Tuning a minibinder against a Streptomyces DUF2188 domain-containing protein

A lysine is the landmark of this site on the Streptomyces DUF2188 domain-containing protein. It projects from a helix beside an exposed strand, offering a 92-residue minibinder both a positive charge and a greasy stem.

Target sequence: MATKSTWKVFARVEKNGKYAEYDDVATIHSPSGVPTAKDVLAAQLTEIIRQNPHLRGGRITGTATRIN

Starting binder: RVEREARRFNREALAYIRELARANGYSRAVFDLTPGGSPRRRRRMLRRLRRALRRFRRSGERDPRALVDRLLDVAAEENPDDLSVTYTFAFD

Backbone model:
Amino acid sequence: MATKSTWKVFARVEKNGKYAEYDDVATIHSPSGVPTAKDVLAAQLTEIIRQNPHLRGGRITGTATRIN
Amino acid sequence: RVEREARRFNREALAYIRELARANGYSRAVFDLTPGGSPRRRRRMLRRLRRALRRFRRSGERDPRALVDRLLDVAAEENPDDLSVTYTFAFD
């Protein structure tokens, strides 16, 4: 049975005057247990950089807080 | 006062990271890590980060990426359900 966790996530990457951010609630189902806040933030940062490769190496601001 | 401690930590960590980076053939390194949250939480995290830096220096590990990864891990381990941090790192 997959483990469910719900997270309030903010992730922002900024470089050279440009930025992208994610600010929303995410529900995660994982068969390997509840992820850590580091894991949750890292996954979202990876997706931001995938969509915005010009922001790679930029300044990162992030929070991830479990709400359930 | 916590701001001065954060700046001091970042200067010390960057200096060592640049030393390791140069030894590994990198010409430039950028690192800055600022804990978020209340002043009490930030002070606690800074103490843990400084301890981690000291332990890493004693460990004999020479990979600057391993140090940065360890410092980020320590920042995350303070509370596995709630992480708040602002940081930059890059090597070339």

That lysine, target Lys38, starts out in a salt bridge with Asp73 on the binder's third helix. The binder's second strand pairs with the target's exposed one, with Leu83, Val85 and Tyr87 making backbone hydrogen bonds to target Ala64, Gly62 and Ile60, respectively. All structures and binding effects here are computed rather than measured.

1. The model says V30A strengthens the interface. On the binder's first strand, valine has no steady target contact, while alanine just grazes target Arg59. Binder Ser84 and Thr86 gain hydrogen bonds to target Thr63 and Thr61, and binder Asp32 loses its salt bridge to Arg59. The smaller residue may let the paired strands settle differently. This becomes the current lead.

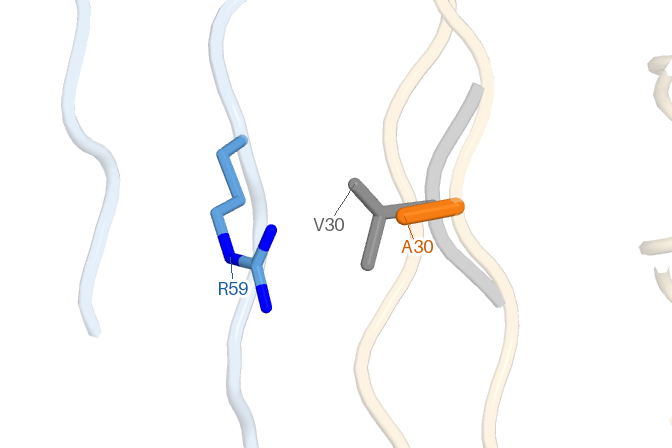
V30A near target Arg59, with the old binder laid onto the new pose, the old side chain gray, the new one orange and the target residue blue. Each close-up shows one of several predicted models, with close polar atoms joined by dashes; the text goes by what most predictions agree on, which may be fewer bonds.

2. The model suggests that L83V leaves affinity lower than before. On the binder's second strand, leucine rests against target Ala37 and Lys38. Valine keeps the backbone bond and touches target Ala37, Leu41 and Ala64, but misses Lys38, and binder Ser84 loses its hydrogen bond. Leucine's longer reach probably matters, and it stays.

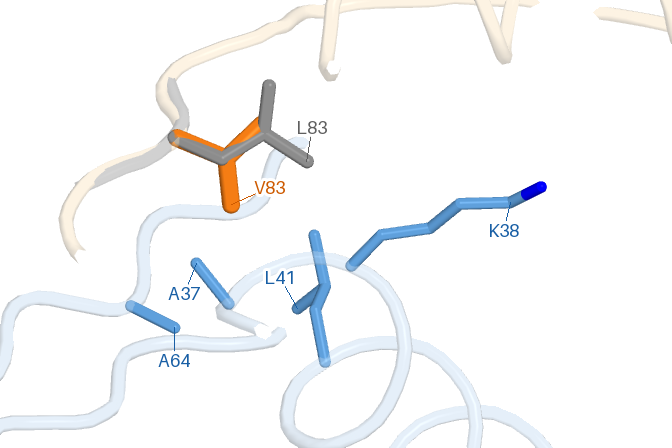
L83V with target Ala37, Lys38, Leu41 and Ala64.

3. Note on R55E: predicted binding stays about the same. Neither residue makes steady target contact from this spot on the binder's second helix, which likely explains why a charge reversal is tolerated. The current lead keeps arginine.

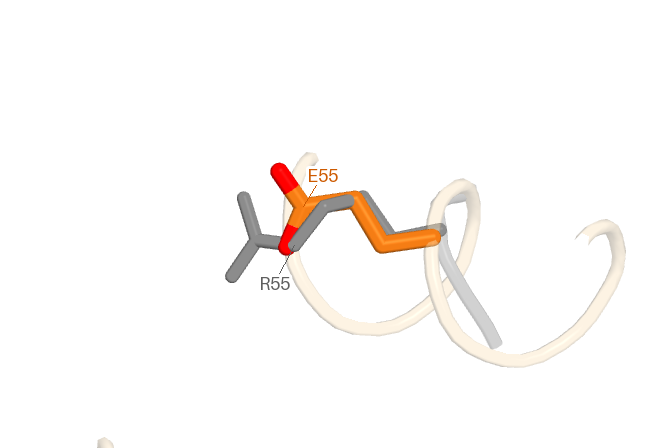
R55E, with no target residue close enough to draw.

4. It seems from the model that F89M is largely inconsequential for binding. Both hydrophobic residues only brush target Gly57 from the far end of the binder's second strand, so there is apparently little to gain or lose. Phenylalanine stays.

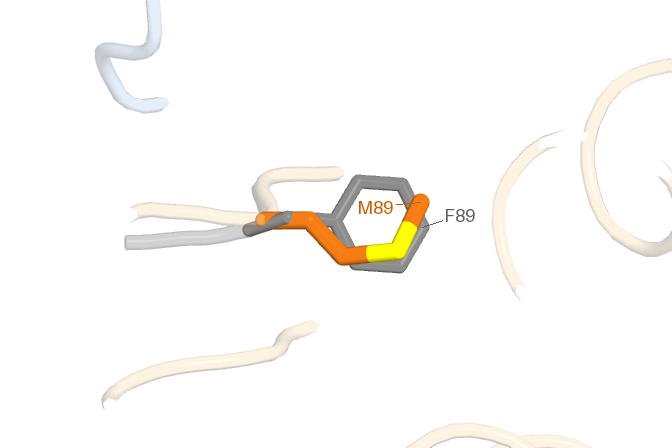
F89M, with no target residue within drawing range.

5. The model says L72E greatly weakens the interface. Leucine on the binder's third helix lies against target Lys38, whereas the glutamate design has no reliable bound pose. An acid beside a lysine sounds attractive, but this position probably needs nonpolar contact with the lysine's stem. The change is dropped.

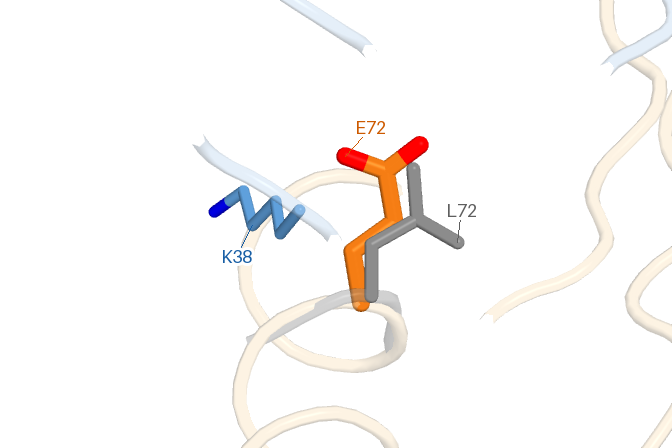
L72E beside target Lys38.

6. The model suggests that D82R leaves affinity roughly where it was. At the start of the binder's second strand, both residues hydrogen bond to target Thr65. That partner is neutral, which may be why either charge works. Aspartate remains in the current lead.

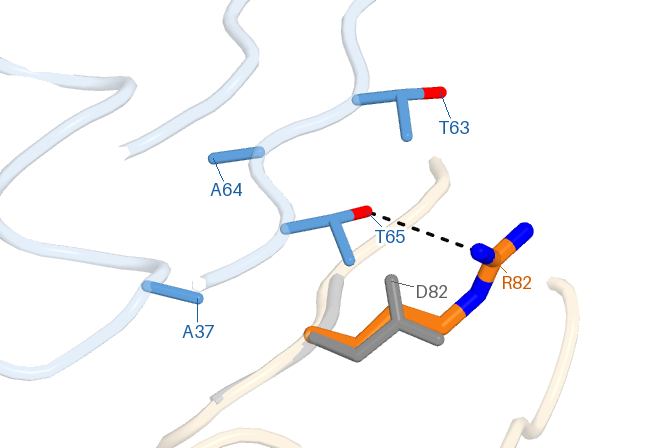
D82R with target Ala37, Thr63, Ala64 and Thr65.

7. Note on P80I: predicted binding goes down sharply. Proline, in the loop before the binder's second strand, touches target Thr36 and makes a backbone hydrogen bond with target Ala37. With isoleucine, the binder cannot be placed confidently. Proline's ring may hold the loop in a suitable shape, and it is retained.

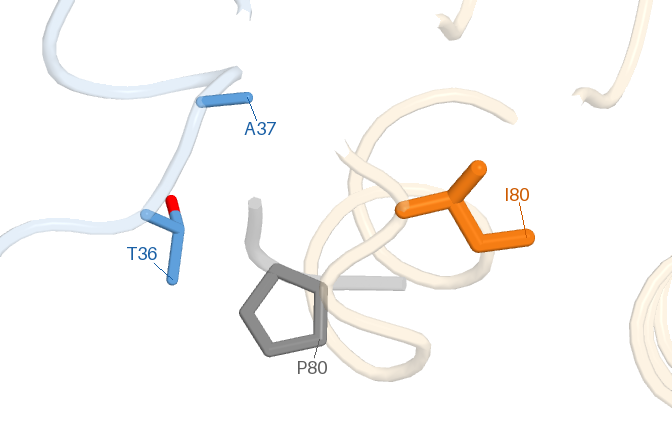
P80I near target Thr36 and Ala37, with the variant laid onto the earlier design's pose.

8. It seems that Y87W, placed in the current lead, is unfavorable to predicted binding. Tyrosine on the binder's second strand leans on target Ile60 as well as pairing with its backbone. The pose with the bulkier tryptophan is uncertain, so contacts cannot explain the loss. The current lead is unchanged.

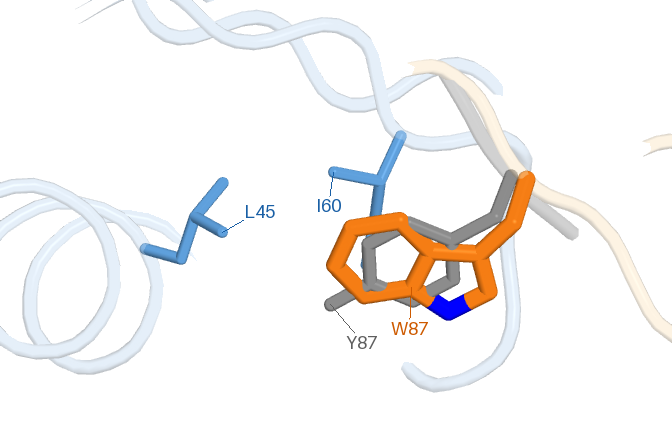
Y87W with target Leu45 and Ile60.

9. The model says L72V/V85E severely weakens the interface. Binder Leu72 normally meets target Lys38 and binder Val85 pairs with target Gly62, but this design yields no trustworthy pose. Shortening the helix residue could cost packing, and the new acid could sit in nonpolar surroundings. The effects cannot be separated, and both changes are dropped.

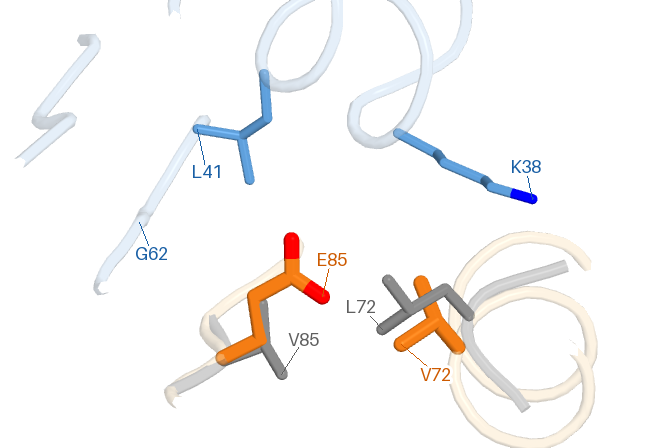
L72V/V85E with target Lys38, Leu41 and Gly62.

10. The model suggests that Y87W/T88E leaves affinity much higher than before. Binder Trp87 keeps the Ile60 contacts and also reaches target Leu45. Next along the strand, Glu88 lies against target Arg59 as threonine does, and adds a salt bridge. Since tryptophan alone fares worse, glutamate makes the difference in this background, plausibly through charge pairing, though it is untested on its own. Both changes enter the current lead.

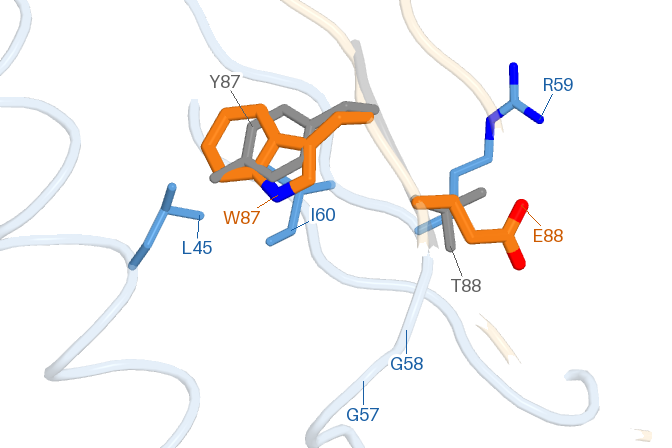
Y87W/T88E with target Leu45, Arg59 and Ile60.

11. Note on P80N/D82Q: predicted binding goes down. Binder Asn80 preserves the backbone bond to target Ala37 but gives up contact with target Thr36. Binder Gln82 touches target Thr65 without hydrogen bonding to it. Either loss could be responsible, and neither change is kept.

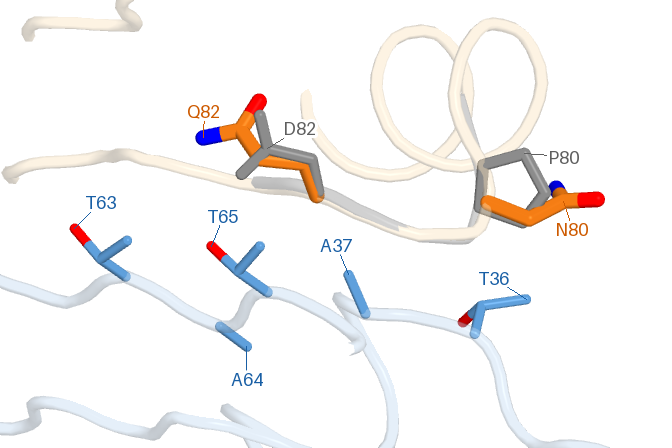
P80N/D82Q with target Thr36, Ala37 and Thr65.

12. It seems that D82H is favorable to modelled binding. Histidine hydrogen bonds to target Thr65 just as aspartate does, so the contacts do not explain the gain. Simply removing a negative charge is a doubtful explanation too, since arginine brings no benefit in design 6. His82 joins the current lead.

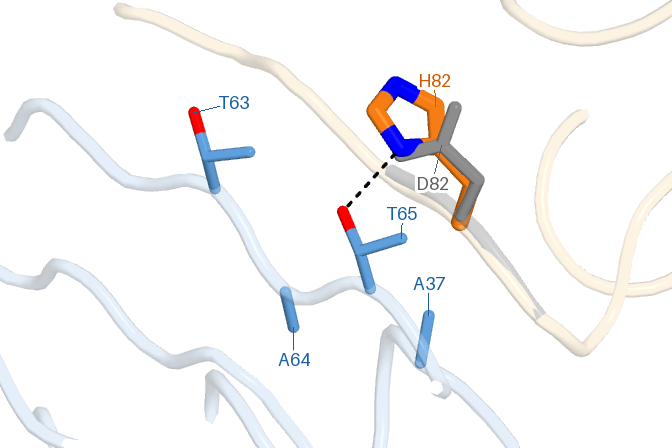
D82H with target Ala37, Thr63, Ala64 and Thr65.

13. The model says L83V/T86W weakens the interface substantially. Binder Val83 again trades contact with target Lys38 for Leu41 and Ala64. Further along the strand, Trp86 sits against target Arg59 like the threonine it replaces, adding bulk but no new partner. Valine is already unfavorable alone, while tryptophan's share is unclear. Both are discarded.

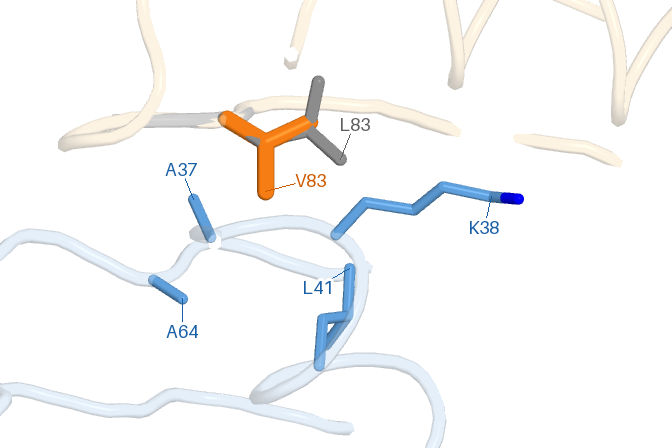
L83V among target Ala37, Lys38, Leu41 and Ala64.

14. The model suggests that D81Q leaves affinity about level. Either residue in this binder loop rests against target Arg66 and hydrogen bonds to it backbone to backbone. Neither contact requires a negative charge, which may explain the tolerance. Aspartate stays.

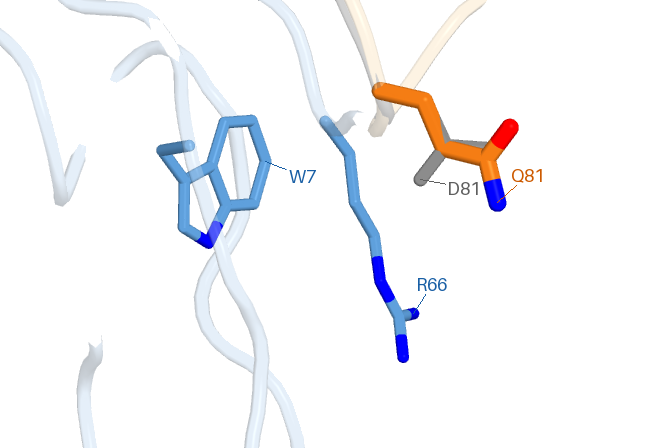
D81Q with target Trp7 and Arg66.

15. Note on H82G/W87F: predicted binding falls steeply. Binder Gly82 loses the hydrogen bond to target Thr65 and only skims the surface, while Phe87 holds target Ile60 but no longer reaches Leu45. A hydrogen bond gained between binder Thr86 and target Thr61 does not compensate. Flexible glycine may loosen the strand, but neither change is isolated here. The current lead stands.

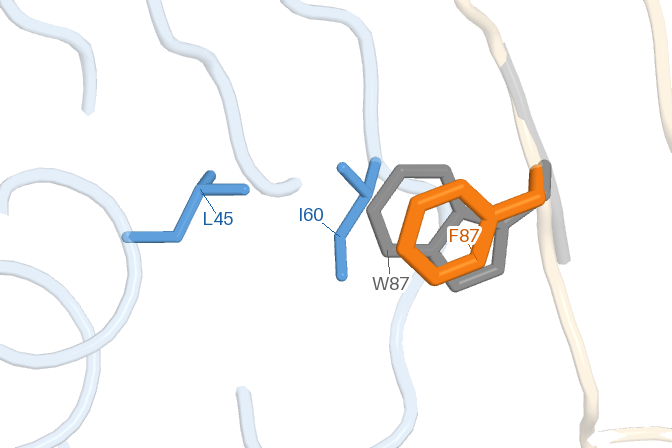
W87F with target Leu45 and Ile60.

16. It seems that W87H makes little difference to predicted binding. Histidine keeps the backbone bond and packing with target Ile60 while losing target Leu45, so the Leu45 contact looks dispensable. That casts suspicion on glycine in design 15, although histidine and phenylalanine need not behave alike. Tryptophan stays.

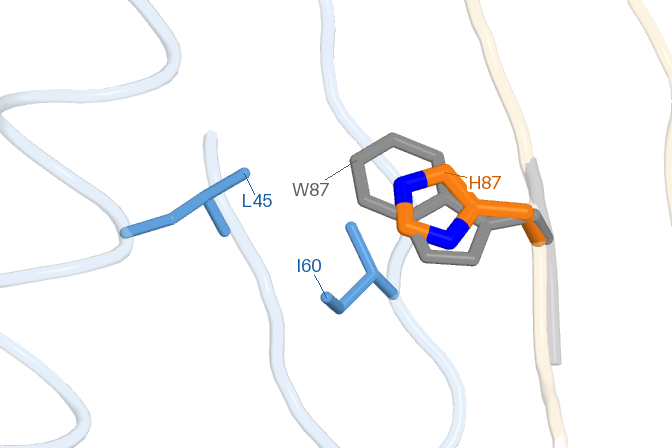
W87H with target Leu45 and Ile60.

17. The model says D69Y/V85L weakens the interface. On the binder's third helix, Asp69 forms a salt bridge with target Lys38, whereas tyrosine finds no lasting contact. Leu85 keeps the backbone bond to target Gly62, but binder Asp73 and Trp87 lose their packing against Lys38 and Leu45, respectively. Lost charge pairing, extra bulk or both could be the cause. Neither change is kept.

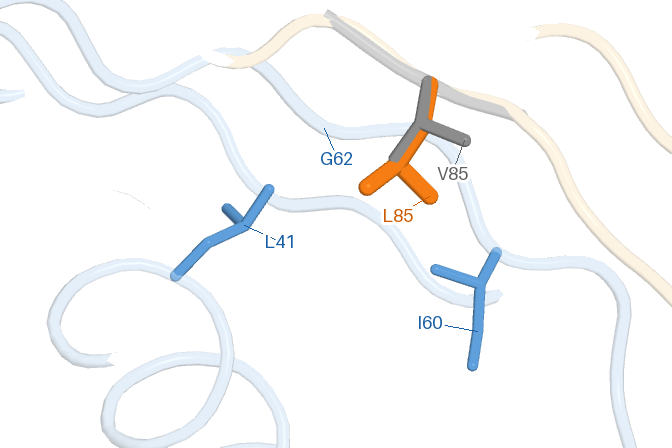
V85L with target Leu41, Ile60 and Gly62.

18. The model suggests that A76H leaves affinity far lower than before. Alanine on the binder's third helix lightly touches target Thr36 and Lys38. Histidine presses against both, but binder Asp69 loses its salt bridge to Lys38, and Leu72 and Asp73 lose their packing there. Binder Thr86 gains a hydrogen bond to target Thr61, which is not enough. The ring probably crowds the lysine away from its partners, and alanine stays.

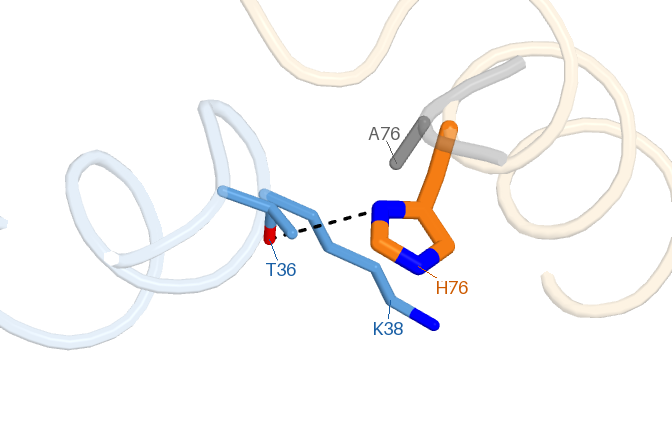
A76H with target Thr36 and Lys38.

The best overall is design 12, which carries V30A/D82H/Y87W/T88E. It has a confidently modelled interface and is predicted to bind far better than the starting binder.

Final binder: RVEREARRFNREALAYIRELARANGYSRAAFDLTPGGSPRRRRRMLRRLRRALRRFRRSGERDPRALVDRLLDVAAEENPDHLSVTWEFAFD

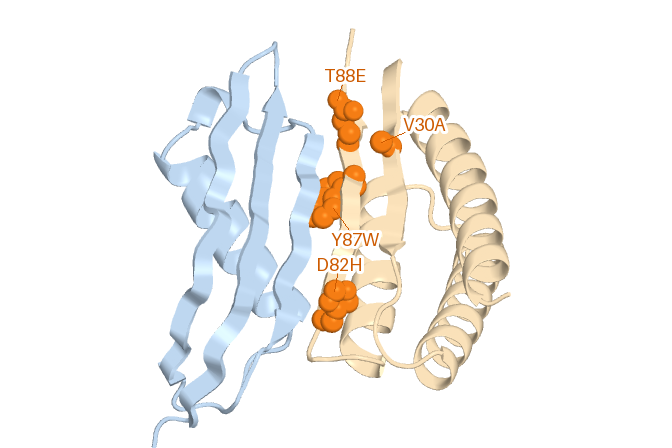
The final complex, with the target pale blue, the binder pale orange and side chains that differ from the start as orange spheres.

The predictions favor a binder that pairs a strand with the target's exposed one while cradling target Lys38. Around that lysine, they favor acids at binder positions 69 and 73, leucines at 72 and 83, and a small residue at 76. Proline suits loop position 80, and alanine at 30 appears to help indirectly.

Along the binder strand, the favored combination is histidine at 82 by target Thr65, valine at 85, tryptophan or histidine at 87 against target Ile60, and glutamate at 88 for target Arg59. The evidence for Asp69 and Val85 comes from paired changes, and that for Asp73 from contacts alone. Binder positions 55, 81 and 89 tolerate the replacements tried. The predictions argue against an acid at 72, bulk at 76, isoleucine at 80, valine at 83, tryptophan at 87 without its neighboring glutamate and, less certainly, glycine at 82.